Fitting a minibinder to a DUF4388 protein

How do you cover an oily patch that has positive charges around it? That is the problem posed by this site on a cyanobacterial DUF4388 domain-containing protein, where aromatic rings and aliphatic side chains lie among arginines, a lysine and glutamines.

The target sequence is: MKQENELPFGSDILADLQRGKLMIVNARKRNGLILYKDFHAEFAGPGSAVGGSFDMACQRVLPVGNFSLLEPESDEDRQKAYLIRRQWIRFTKQVTDEPQPIQRAQKILTQFEAFFDAQTVAQMPDEAFARLVGVLPQTVHMVRRSGGDSDGSRR

The starting 69-residue binder is: MELLFTLFAFARFLGVSDDDIDEVARKVRRSDGAMSPREVLDELARRLPDRNEDNIEILEEVLEIYEDQ

Co-folded model of the target and the binder:
Amino acid sequence: MKQENELPFGSDILADLQRGKLMIVNARKRNGLILYKDFHAEFAGPGSAVGGSFDMACQRVLPVGNFSLLEPESDEDRQKAYLIRRQWIRFTKQVTDEPQPIQRAQKILTQFEAFFDAQTVAQMPDEAFARLVGVLPQTVHMVRRSGGDSDGSRR
Amino acid sequence: MELLFTLFAFARFLGVSDDDIDEVARKVRRSDGAMSPREVLDELARRLPDRNEDNIEILEEVLEIYEDQ
């Protein structure tokens, strides 16, 4: 399995983002990057551009899943990746349109479990989800504890 | 084909199960290239647990991004 433009090991993702380097989340893998910003976070899913003008203000990153970044090979690659990143932003924004914080937290957790799996989501911090959908980390914590009980009784 | 993988990623986030994704992928393989991207999108849309215009539009805009080049 080879991805010739795949970024190697050990690269400092955050430093690269803060320099404005443009990278692409590998579309072929179940993966993504959570980008922490001043008061929120964003999820860059498969195919997304990260870096460039989107992410110079990024303060912290959390790779999720089978994480892989690619270097863009053309201006066309960059343009598609920018547009796909906007689709992931639009997707996440639909969750924030839910007015009830508990329902926003439940919705984002359900969506991440559907894409990744329960184990991956269980390892993600409450803060990541809280920043993604504009709720308190305690709201996420309460939903995860309640959902775990419910998930245990249904399947 | 990046389009297909990207459509599947969004569909999974929208709640299409892995079994349904695998079934659509099998249909694509059996078609030997005869199944258009629009037909793939229609198969995914049929399998959305929450079939609303916003969810379908997400998939359609992914398709448009790749087709507009």

Nothing here was measured in a laboratory; every structure and every outcome is a computed prediction. The binder meets the target mainly through its first and fourth helices. Each trial makes substitutions in the best binder so far, the parent, and is compared with it.

Would Phe5 to Met with Glu57 to Pro mature affinity? The binder's Phe5 rests on target Arg28, and Glu57 forms a salt bridge with target Arg90. No, predicted affinity erodes. Met5 keeps its contact, but Pro57 loses the bridge and may also disturb the fourth helix.

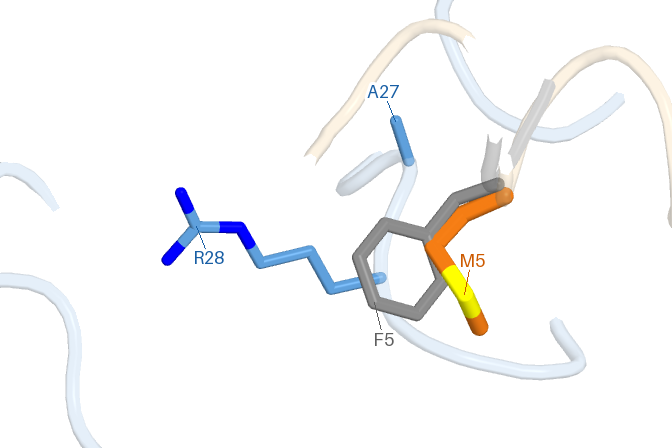
Phe5 to Met near target Ala27 and Arg28, with the old side chain gray, the new one orange and target residues blue. Throughout, dashed lines are the polar contacts of just the one model drawn; the discussion ignores those that don't recur across predictions.

Does a variant with Arg12 to Lys and Asp54 to Met bind less or more avidly? Arg12 lies against target Arg30 and Phe115, while Asp54 grazes target Gln94. Far less avidly, the prediction says. Met54 settles on Gln94, while Lys12 keeps the like charge near Arg30 but no longer rests against it, perhaps a poor trade.

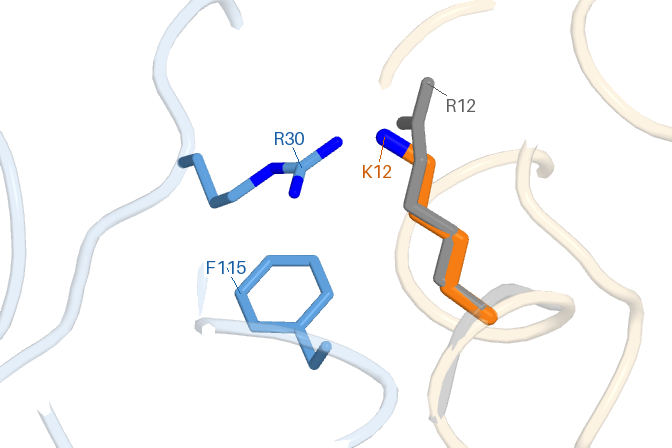
Arg12 to Lys near target Arg30 and Phe115.

What affinity change is expected from Phe13 to Leu with Tyr66 to Phe? Phe13 nestles among target Phe43, Trp88, Phe91, Gln111, Phe112 and Phe115; Tyr66 touches target Lys80 and Ile84. A large decrease is expected. Leu13 misses Phe43, Gln111 and Phe112, and Phe66 leaves Ile84. An underfilled aromatic pocket is a plausible cause.

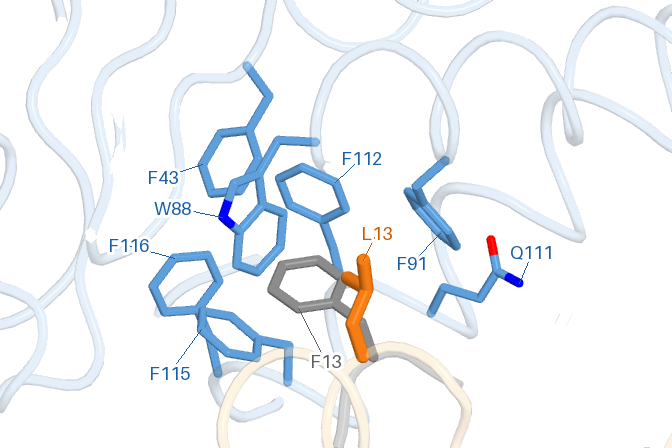
Phe13 to Leu among target Phe43, Trp88, Phe91, Phe112 and Phe115.

What do Glu57 to Trp, Glu61 to Ser and Ile65 to Trp do to the interaction? Both glutamates pair with target Arg90, Glu61 also touches target Gln87, and Ile65 covers target Lys80, Leu83 and Ile84. They loosen it greatly in the model. Both salt bridges vanish, and Trp65 shifts from Ile84 toward target Gln79; either loss could contribute.

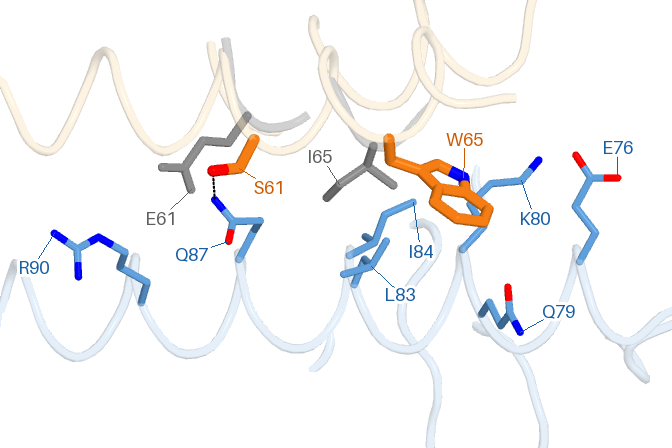
Ile65 to Trp and Glu61 to Ser near target Leu83, Ile84, Gln87 and Arg90.

How would you rate Arg30 to Glu? This is the binder's own Arg30, in its second helix, with no lasting target contact. It is predicted to be neutral. Glu30 makes no steady contact either, probably leaving the reversed charge too remote to matter.

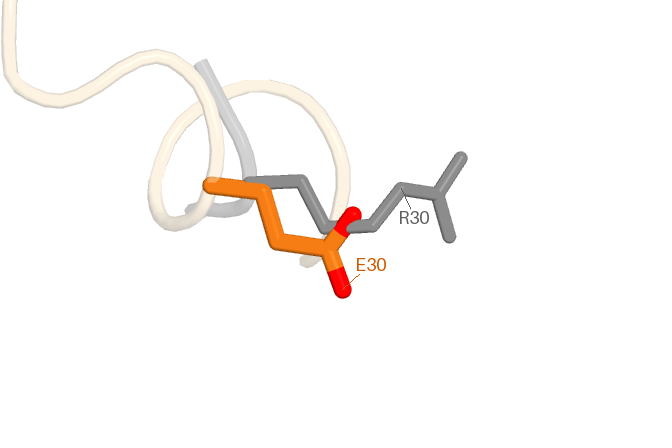
Binder Arg30 to Glu, with no target residue close enough to draw.

Does binding drop with Thr6 to Val? Thr6, in the first helix, leans on target Ile84. No, predicted binding climbs. Valine keeps the contact and a similar shape, replacing a hydroxyl with a methyl that probably suits its oily neighbor better. Val6 is carried forward.

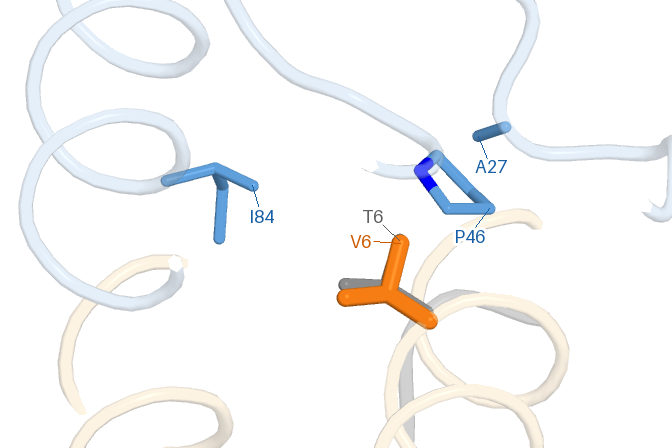
Thr6 to Val near target Ala27, Pro46 and Ile84.

Would Val6 to Lys, Phe10 to Trp and Ile58 to Val mature affinity? Val6 meets target Ile84; Phe10 touches target Gln87, Trp88 and Phe91; Ile58 touches Phe91 and hydrogen-bonds to Gln87 through backbone. No, computed affinity erodes badly, and the binder cannot be placed reliably. Burying a charge or crowding in a larger ring might be responsible, but there are no trustworthy contacts to consult.

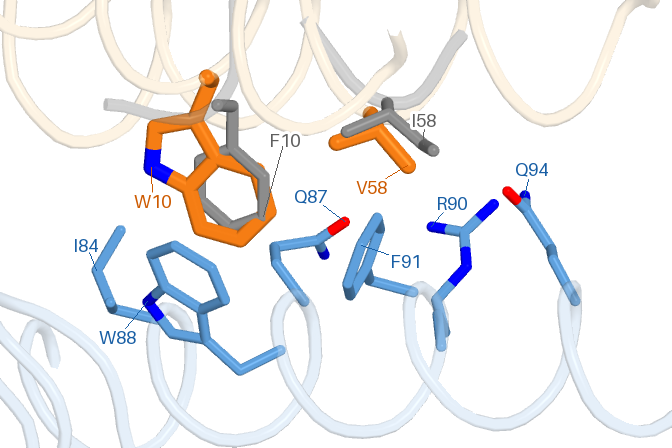
Phe10 to Trp and Ile58 to Val near target Gln87, Trp88 and Phe91.

Is binding less or more avid with Phe5 to Asp, Ala45 to Val and Gln69 to Thr? Phe5 rests on target Arg28, Ala45 sits off the interface in the third helix, and terminal Gln69 brushes target Gln79. It is predicted to be more avid. Asp5 touches target Ala27 as well as Arg28, Thr69 reaches target Lys80, and binder Glu61 gains a hydrogen bond to target Gln87; Val45 stays clear. An acid beside arginine may help, though no substitution can be credited alone. All three enter the parent.

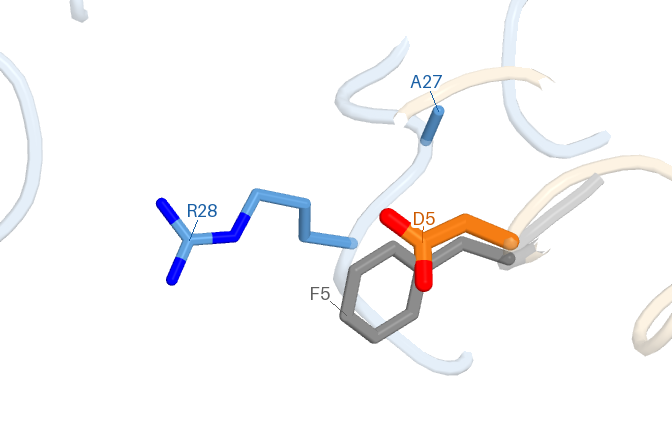
Phe5 to Asp near target Ala27 and Arg28.

What should we expect from Phe10 to Leu, Arg12 to Phe and Thr69 to Asp? Phe10 touches target Gln87, Trp88 and Phe91, Arg12 target Arg30 and Phe115, and Thr69 target Lys80. Modelled affinity decreases. Phe12 removes the like-charge pairing and adds target Ala114, but Asp69 leaves Lys80, and both Leu10 and binder Leu14 lose Phe91. Those losses may outweigh the gain.

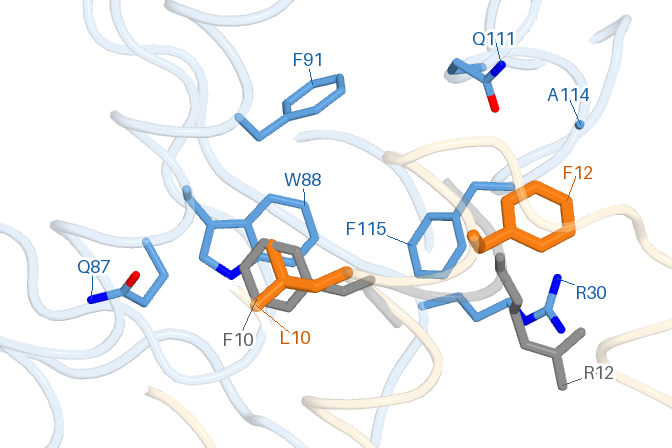
Arg12 to Phe and Phe10 to Leu near target Arg30, Trp88, Phe91 and Phe115.

What do Asp5 to His, Glu57 to Asp and Glu61 to Ile do? Asp5 touches target Ala27 and Arg28; in this parent, Glu57 only skims target Gln87, while Glu61 hydrogen-bonds to it. Nothing notable; the predicted interaction holds. His5 and Asp57 keep similar contacts, and Ile61 lies against Gln87. Neither the acid at 5 nor that hydrogen bond seems essential. The parent stays.

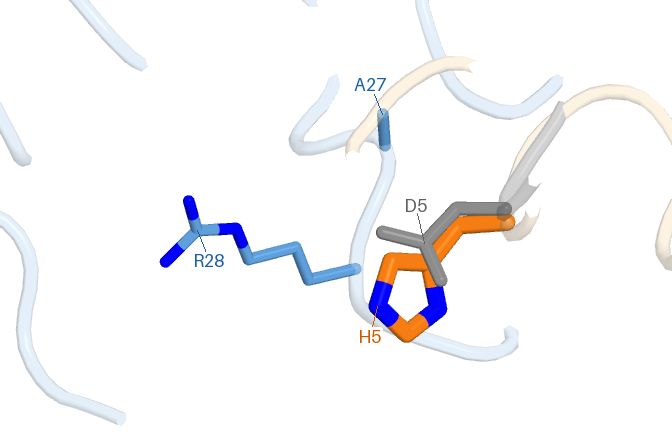
Asp5 to His near target Ala27 and Arg28.

How do Asp18 to Ser, Asp54 to Ala and Glu57 to Pro rate? Asp18, in the second helix, forms a salt bridge with target Arg30, Asp54 has a backbone hydrogen bond with target Gln94, and Glu57 skims target Gln87. Harmful, by prediction. The bridge, the bond and the light touch all disappear, and binder Phe13 slips off target Phe43. Lost polar anchoring and a helical proline are both suspects.

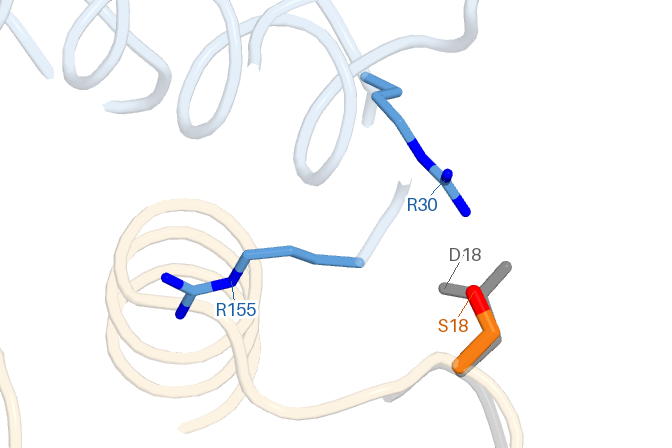
Asp18 to Ser near target Arg30 and Arg155.

Does binding drop with Leu14 to His and Ile65 to Tyr? Leu14 touches target Phe91, and Ile65 target Leu83 and Ile84. Yes, predicted binding drops steeply. His14 still meets Phe91, while Tyr65 trades Ile84 for target Gln87. Histidine may be too polar here, and tyrosine, like tryptophan earlier, may fit position 65 poorly.

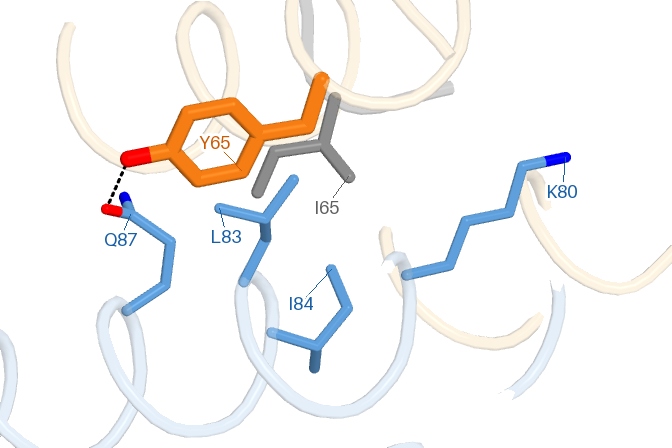
Ile65 to Tyr near target Lys80, Leu83, Ile84 and Gln87.

Would Leu14 to Phe with Glu61 to Arg mature affinity? Leu14 sits on target Phe91, and Glu61 hydrogen-bonds to target Gln87. Yes, predicted affinity improves. Phe14 brings a ring against Phe91, and Arg61 lies along Gln87, despite the like charge of nearby target Arg90. Binder Asn55 gains a hydrogen bond to target Gln94, while Ile58 loses its own to Gln87. Aromatic contact may explain the gain, though the substitutions are not tested separately. Both are kept.

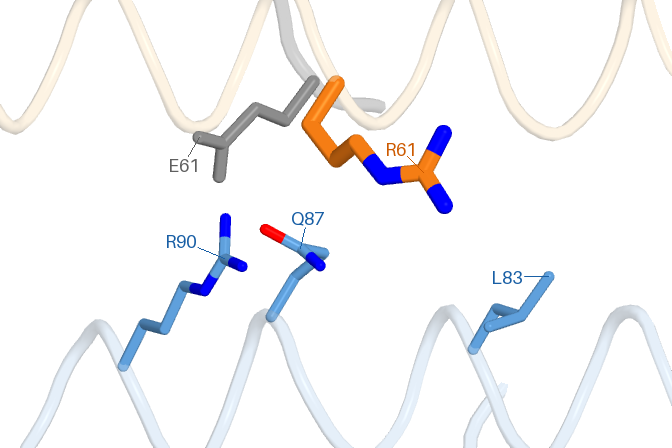
Glu61 to Arg near target Leu83, Gln87 and Arg90.

Is binding less or more avid with Ala9 to Ser and Phe14 to Tyr? Ala9 tucks against target Pro46, Trp88 and Phe115, and Phe14 against target Phe91. About equally avid, as modelled. These contacts persist, and Tyr14 hydrogen-bonds to target Gln94 as binder Asn55 stops doing so, perhaps an even exchange. The parent is unchanged.

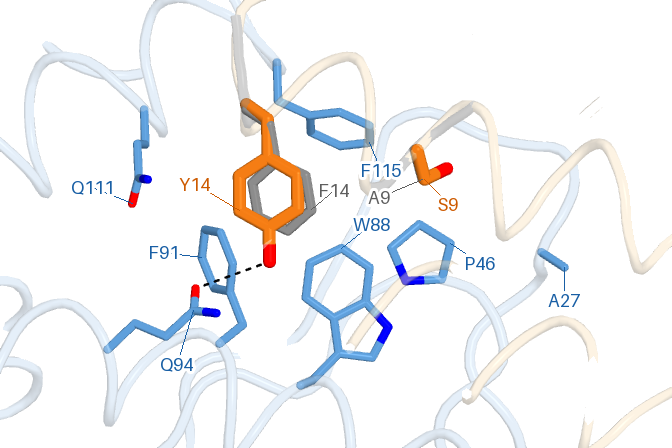
Ala9 to Ser and Phe14 to Tyr near target Pro46, Trp88, Phe91 and Gln94.

What change is expected from Asp5 to Gly, Phe13 to Leu and Asp18 to Ser? Asp5 touches target Ala27 and Arg28, Phe13 fills the aromatic pocket, and Asp18 pairs with target Arg30. A large fall in predicted affinity. Gly5 hardly reaches the target, Ser18 loses the salt bridge, and Leu13 again misses target Phe43 and Phe112. The repetition suggests leucine is too small, though it is never tried alone.

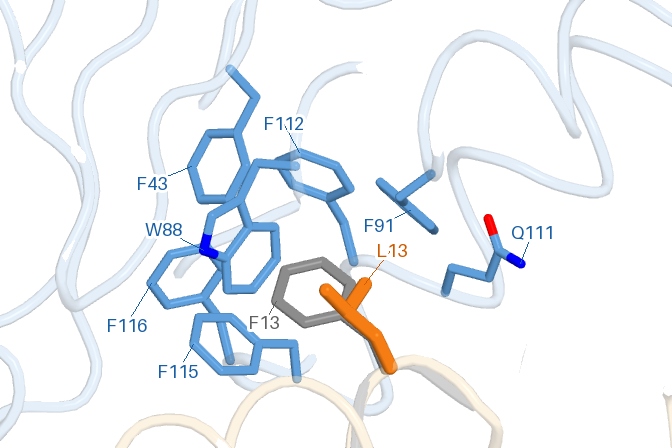
Phe13 to Leu among target Phe43, Trp88, Phe91, Gln111, Phe112 and Phe115.

What do Val62 to Ala, Tyr66 to Leu and Thr69 to Tyr do? Val62 touches target Ile84, Tyr66 spans Ile84 and target Lys80, and Thr69 now just grazes Lys80. They loosen the modelled interaction. Ala62 scarcely reaches Ile84, Leu66 gives up Lys80, and Tyr69 only brushes it. The smaller side chains probably cover this stretch of target helix less well.

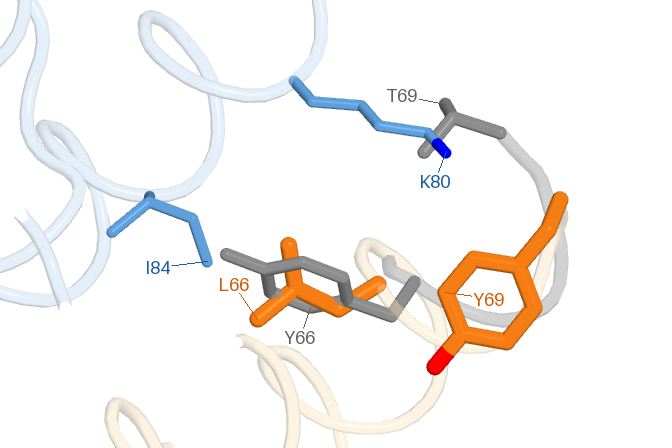
Tyr66 to Leu and Thr69 to Tyr near target Lys80 and Ile84.

How would you rate Phe13 to Arg with Asn52 to Ser? Phe13 occupies the aromatic pocket, while Asn52, in a loop, lightly touches target Gln94. Very harmful, by prediction, with no dependable placement of the binder. A charge forced into a largely nonpolar pocket is the likeliest explanation.

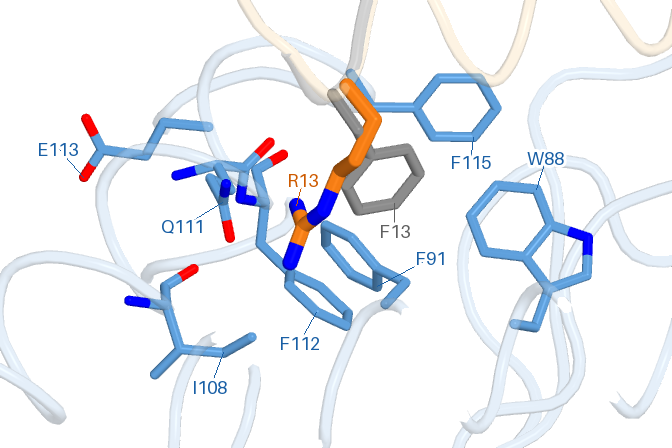
Phe13 to Arg, laid onto the parent's pose, near target Trp88, Phe91, Phe112 and Phe115.

The best design overall carries Phe5 to Asp, Thr6 to Val, Leu14 to Phe, Ala45 to Val, Glu61 to Arg and Gln69 to Thr. Its interface is confidently modelled, and it is predicted to bind far better than the start.

Its sequence is: MELLDVLFAFARFFGVSDDDIDEVARKVRRSDGAMSPREVLDELVRRLPDRNEDNIEILERVLEIYEDT

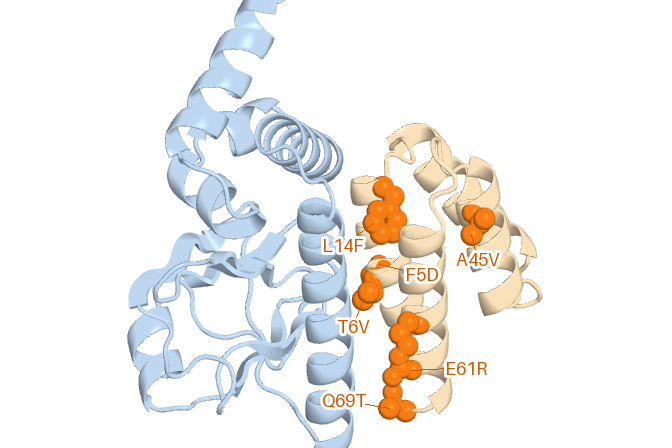
The final complex, with the target pale blue, the binder pale orange and side chains that differ from the start as orange spheres.

So what does this target want? The predictions favor a nonpolar first-helix face: Phe13 in the aromatic pocket, Phe10 by target Trp88, phenylalanine or tyrosine at 14 against target Phe91, a small residue at 9, and Val6 on target Ile84. On the fourth helix they favor Ile58 by Phe91, with Val62, Ile65 and Tyr66 covering the target from Lys80 to Ile84. At the rim, they favor keeping Asp18 and Arg12 beside target Arg30 and a hydrogen-bond partner for target Gln94, while positions 5 and 61 accept varied chemistry.

They argue against shrinking or charging position 13, lysine at 6, large rings at 65 and proline at 57. Each of those appeared only alongside other substitutions, so treat them as cautions rather than isolated effects.